User: What surface does this nanobody cover on its target, a bacterial DUF1428 family protein?

Target sequence: MSQYFDAFVIPVPRANLETYKRISKEWGNAHLRHGALYFSDSISDDAKSGKITSFPQAVQLKDDEVIALGWVVYRNKEDRDRISKAVMEDPQLKESMDPSKMPFDGKRMFWGGFESIIGLAGGR

Starting binder: EVQLQASGGGLVQAGGSLRLSCAASRSILSFFTSGWYRQAPGKQRELVASISRDDSTDYPDSVKGRFAISRDNAENTVYLQMNSLKPEDTAVYYCNTKFFSSVEFWGQGTQVTVSS

In silico complex, binder last:
Amino acid sequence: MSQYFDAFVIPVPRANLETYKRISKEWGNAHLRHGALYFSDSISDDAKSGKITSFPQAVQLKDDEVIALGWVVYRNKEDRDRISKAVMEDPQLKESMDPSKMPFDGKRMFWGGFESIIGLAGGR
Amino acid sequence: EVQLQASGGGLVQAGGSLRLSCAASRSILSFFTSGWYRQAPGKQRELVASISRDDSTDYPDSVKGRFAISRDNAENTVYLQMNSLKPEDTAVYYCNTKFFSSVEFWGQGTQVTVSS
């Protein structure tokens, strides 16, 4: 059975990272409460601009921003569709859904779903 | 729970105007594409206005120039201004909002009746 992923790419002002982490944790916990298998969010460290394309170009990154890359893993697409709706209705996400408290420019973020074609796990 | 509440329907004479409102129970509209649809008896539901995250709008030819969609993110409300109404605009009007293809919310319909 193929797992399913949502990925987020978000330009986050460095000054807003504390607020962003708190909101990201709320989103992650909501996904896990509703049955997602995994949630992670990371900020860019080694994501250089390219001549044709790059992570900074994809979000029109400004000098005072970093790139957040978030992941949600689901058992399959059917679970993703159900869980995504449940998360949007989760009452514990009031702050995360308030546009006046958003610590980033929502117009420059993007999100998409991915069907896993290879799944390998490391470790012994 | 996310609820969309559509209001502002009613009876109006041809040539008149109405403004429909769609209030969301949560602050979700700034990230979503919102739209107004209508369904007359015996007809398929059809889109009459949409507004995207970047505030770009789209309308079918049948209402272009007469209908205007707008959004107030602070009030968490989407509007449809309907001008120069015709009897053929008579329908139940529905609002929706959606996040990509996987999350979609619909409001209850509001009746618009345009008398000749």

Expert: It covers a helix, the loop after it and a neighbouring strand, where methionines and a tryptophan lie among charged residues. Numbering is sequential along each chain, with no antibody scheme. All structures and outcomes here are computed predictions, unconfirmed by experiment.

User: Each round edits the best design so far. In the binder's CDR1, Ser27 rests against target Pro99. How does Ser27Thr rate for binding?

Expert: Most likely neutral, so serine stays. Threonine only grazes target Met88 and Met97, and its extra methyl apparently finds little to do.

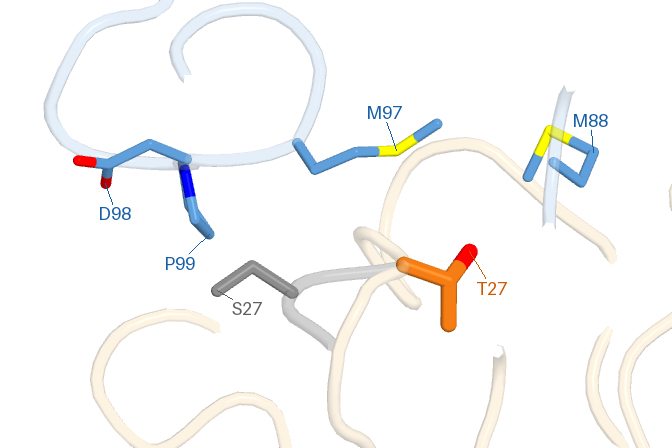
Ser27Thr near target Met88, Met97 and Pro99, with the old side chain gray, the new one orange and target residues blue. In every panel, a dashed line is a polar contact in that particular model; the text counts only contacts that most of the models share.

User: Arg53 in CDR2 hydrogen-bonds to the backbone of target Gly106. With Arg53Lys, does the binder hold on any differently?

Expert: Not really, by prediction, so arginine stays. Lysine bonds to the target backbone at Gly106, Lys107 and Met109 and lies against Met109 and Trp111. One long, positive donor seems as good as the other.

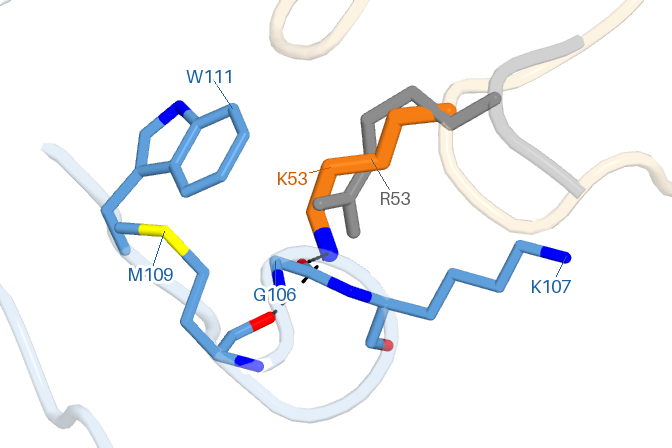
Arg53Lys beside target Gly106, Lys107, Met109 and Trp111.

User: Ser30 in CDR1 grazes target Pro99, while Phe99 in CDR3 packs against target Met88 and Trp111. Is Ser30Lys with Phe99Asn predicted to bind more strongly?

Expert: No, it appears to bind more weakly and is dropped. The model cannot place it confidently. Asparagine may cover that hydrophobic patch poorly, but either edit could be responsible.

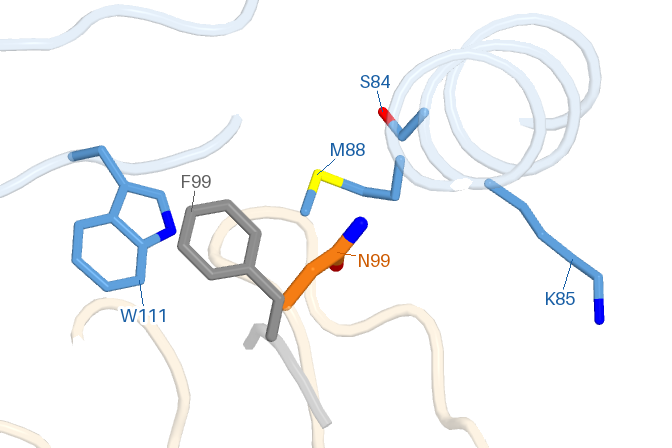
Phe99Asn near target Ser84, Lys85, Met88 and Trp111.

User: Besides Arg53's bond to target Gly106, CDR2 brushes target Lys107 through Asp54. Does Arg53Ser with Asp54Gly impair binding?

Expert: Yes, predicted binding is badly impaired, and the pair is discarded. No reliable pose emerges. Serine may lack the reach, or glycine may loosen the loop.

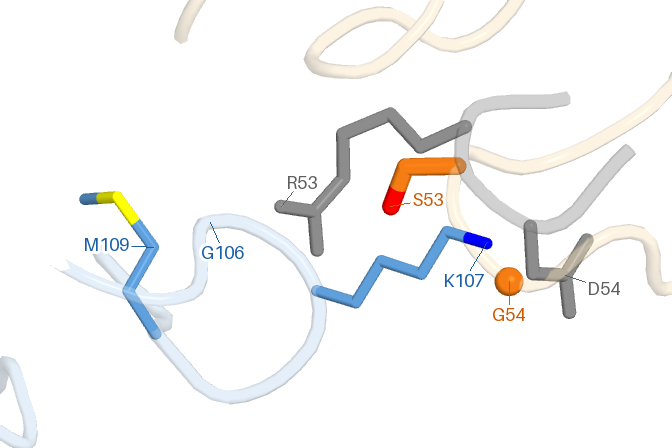
Arg53Ser and Asp54Gly near target Gly106, Lys107 and Met109.

User: Phe31 in CDR1 leans on target Met102. Does Phe31Val tend to improve or spoil binding?

Expert: It tends to spoil it in the model, so phenylalanine stays. The pose is uncertain, but valine is plausibly too short to replace a ring against methionine.

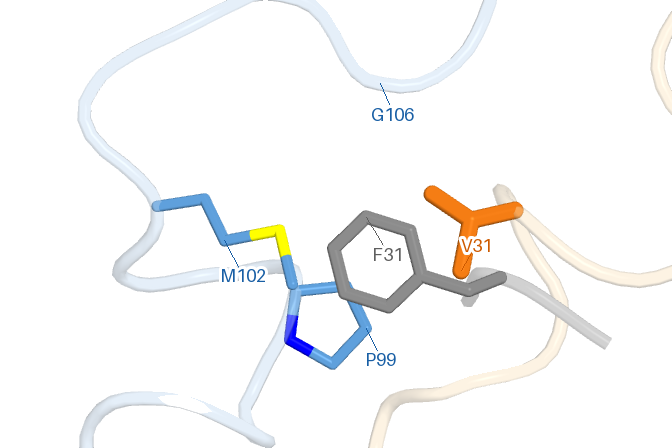
Phe31Val near target Pro99, Met102 and Gly106.

User: In CDR3, Phe99 covers target Met88 and Trp111, and Ser102 bonds to target Arg80 and touches Asp81. Does Phe99Asp with Ser102Glu weaken or strengthen the association?

Expert: It is predicted to weaken it and is set aside. There is no trustworthy pose. Burying a charge on a hydrophobic patch is a likely cost, though glutamate's share is unknown.

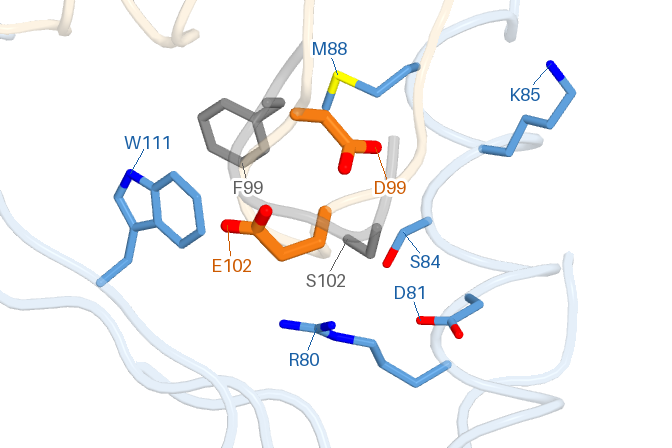
Phe99Asp and Ser102Glu near target Arg80, Asp81, Met88 and Trp111.

User: Arg26 in CDR1 bonds to the target backbone at Met88, Glu89, Asp90 and Leu93. Phe105 in CDR3 contacts target Lys85, Met88 and Glu89. How does Arg26Asp with Phe105Met rate?

Expert: Most likely very harmful, so neither is kept. The binder's placement becomes uncertain. Aspartate cannot donate arginine's bonds to backbone carbonyls and may be repelled by this acidic stretch, but losing the ring could also matter.

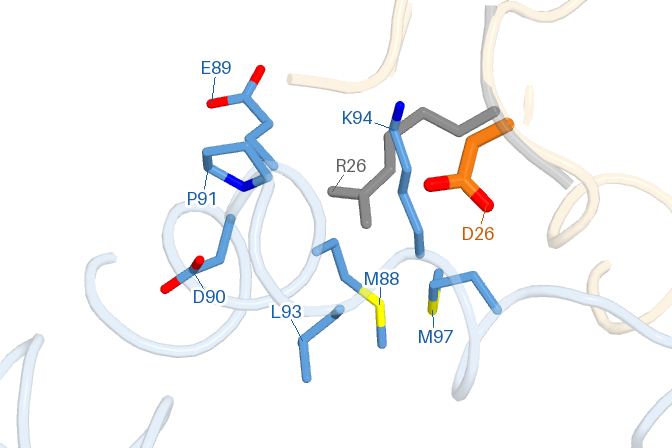
Arg26Asp, laid onto the earlier design's pose, near target Met88, Glu89, Asp90 and Leu93.

User: With Phe105Trp alone, against that same Lys85, Met88 and Glu89, does the hold change?

Expert: Yes, it is expected to hold on better, and this becomes the best design so far. Tryptophan still packs against target Lys85 and Met88 and now hydrogen-bonds to Glu89. Its ring NH probably helps by offering a donor that phenylalanine lacks.

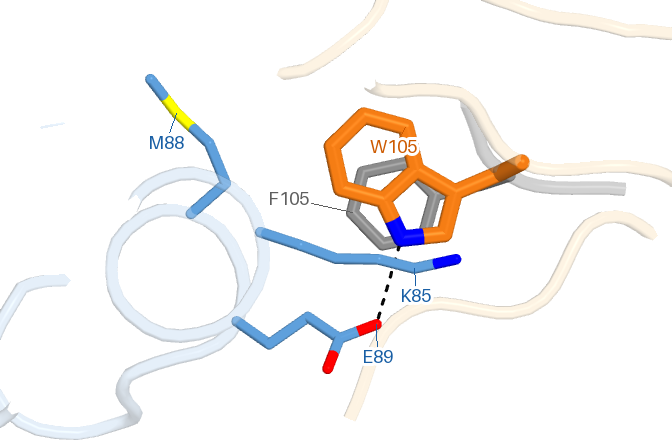
Phe105Trp beside target Lys85, Met88 and Glu89.

User: Binder Arg53 now bonds to target Met109's backbone and touches Trp111, while binder Phe99 meets target Phe8, Met88 and Trp111. Is Arg53His with Phe99Tyr predicted to bind more strongly?

Expert: Yes, it appears to, and both edits carry forward. Histidine keeps arginine's contacts and adds target Lys107. Tyrosine keeps phenylalanine's and adds target Trp27 and Ser84. Fuller packing may explain the gain, but neither edit can take sole credit.

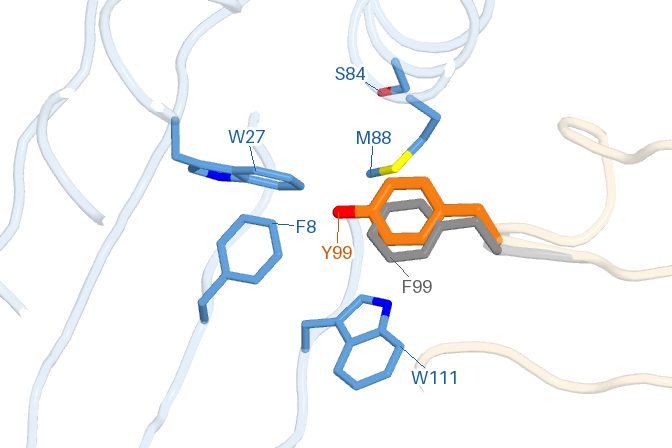
Phe99Tyr among target Phe8, Trp27, Ser84, Met88 and Trp111.

User: Leu29 in CDR1 has no consistent contact with the target. Does Leu29Ser impair binding?

Expert: Yes, severely in the prediction, so leucine stays. Serine touches target Pro99, but binder Arg26 loses its backbone bonds to target Glu89 and Asp90, and binder Val2 leaves Glu89. Leucine may support the loop's shape from within.

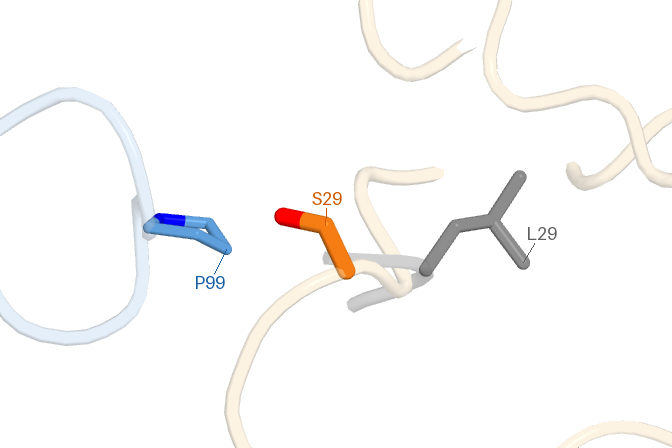
Leu29Ser near target Pro99.

User: Binder Phe31 sits on target Met97 and Met102, and Tyr99 meets target Phe8, Trp27, Ser84, Met88 and Trp111. Does Phe31Pro with Tyr99Phe improve or spoil binding?

Expert: It spoils predicted binding badly and is dropped. Proline touches target Trp111 instead of the methionines, and phenylalanine retains only Ser84 and Met88. Binder Arg26 also loses bonds. Proline may distort CDR1, so this does not measure the worth of tyrosine's hydroxyl.

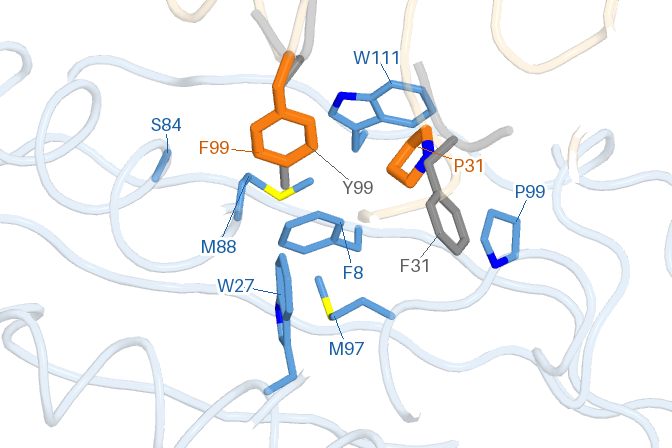
Tyr99Phe and Phe31Pro near target Phe8, Trp27, Met88, Met97 and Trp111.

User: Val103 in CDR3 lies against target Asp81 and Lys85. Does Val103His weaken or strengthen the association?

Expert: It weakens it greatly in the model, so valine stays. Histidine keeps both contacts and bonds to target Ser84 and Asp81's backbone. However, binder Val2, Arg26 and Ser27 each lose a contact. The bulkier ring may shift the binder, costing more than its new bonds provide.

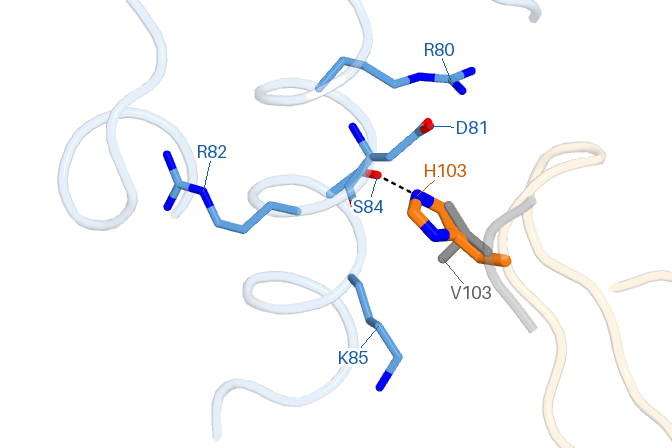
Val103His beside target Asp81, Ser84 and Lys85.

User: Binder Ser102 currently hydrogen-bonds to target Asp81. How does Ser102Asp rate?

Expert: Most likely beneficial, and it joins the best design so far. Aspartate forms a salt bridge with target Lys77, though it also sits near the like charge of Asp81. Binder Phe31 regains target Pro99 as well, so the gain need not come from charge.

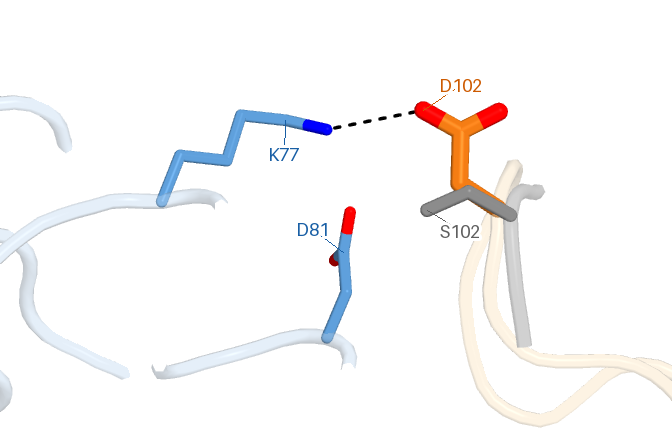
Ser102Asp beside target Lys77 and Asp81.

User: Binder His53 touches target Lys107 and Trp111 and bonds to Met109's backbone. Tyr99 keeps its packing and has a backbone hydrogen bond with target Trp111. With His53Trp and Tyr99Leu, does the hold change?

Expert: Yes, the modelled hold is far weaker, and both are discarded. Tryptophan packs as histidine does but lacks the Met109 bond. Leucine reaches only target Met88 and Trp111, without the hydrogen bond. Either loss could contribute.

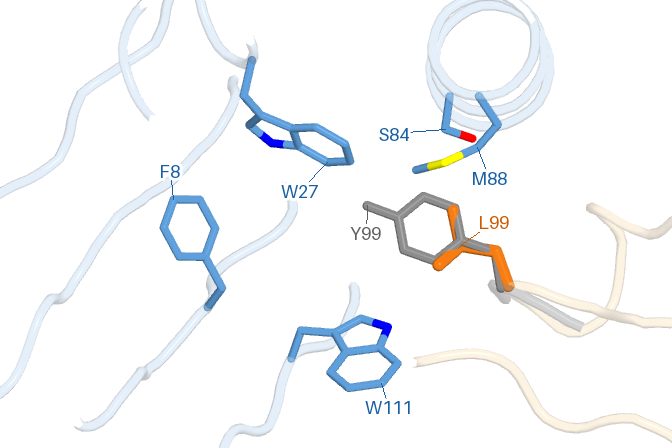
Tyr99Leu among target Phe8, Trp27, Ser84, Met88 and Trp111.

User: Binder Trp105 rests on target Lys85 and Met88 and bonds to Glu89. Is the reversal, Trp105Phe, predicted to bind more strongly?

Expert: No, it appears weaker, so tryptophan stays. Phenylalanine touches all three but cannot make that bond. The same preference in two backgrounds suggests that the larger, hydrogen-bonding ring suits this site.

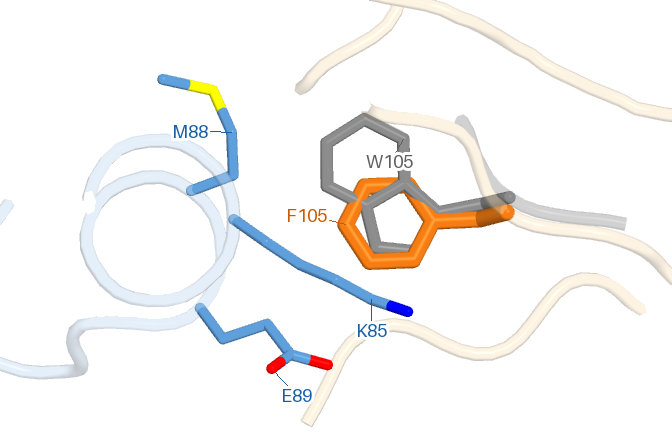
Trp105Phe beside target Lys85, Met88 and Glu89.

User: Binder Asp102 pairs with target Lys77, close to Asp81. Does Asp102Asn impair binding?

Expert: No, predicted binding is about the same, and aspartate stays. Asparagine only brushes those two residues. Losing attraction and repulsion together may cancel out, so the salt bridge looks dispensable.

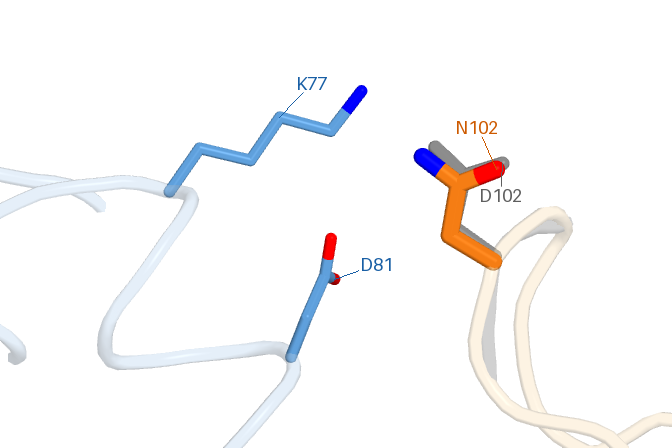
Asp102Asn near target Lys77 and Asp81.

User: Which design is best overall?

Expert: The one carrying Arg53His, Phe99Tyr, Ser102Asp and Phe105Trp. It is predicted to bind far better than the start, with a confidently modelled interface.

Final binder: EVQLQASGGGLVQAGGSLRLSCAASRSILSFFTSGWYRQAPGKQRELVASISHDDSTDYPDSVKGRFAISRDNAENTVYLQMNSLKPEDTAVYYCNTKYFSDVEWWGQGTQVTVSS

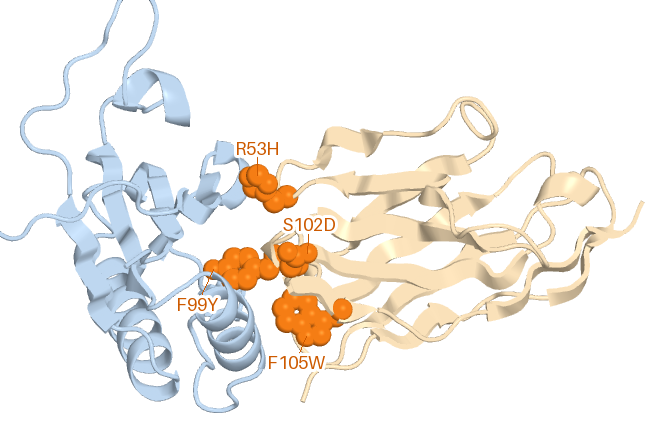
The whole final complex, with the target pale blue, the binder pale orange and side chains that differ from the start as orange spheres.

User: What does this target want from a binder?

Expert: The predictions favor aromatic cover around target Met88 and Trp111, supplied by binder Phe32, Tyr99, Phe100 and Trp105. Position 105 has the clearest evidence, preferring a large ring that can also bond to target Glu89. Binder Phe31 covers target Met97, Pro99 and Met102.

Around that core, they favor Arg26 bonding to the target backbone after the helix, and a backbone-bonding residue such as histidine at binder position 53. Support for Arg26, His53 and Tyr99 rests largely on contacts and paired edits. Binder position 102 suits aspartate or asparagine, and 27 tolerates serine or threonine.

They disfavor shrinking binder Phe31, putting histidine in place of compact Val103 and, less certainly, losing the ring at binder position 99. They also favor keeping Leu29, which seems to matter without steadily touching the target.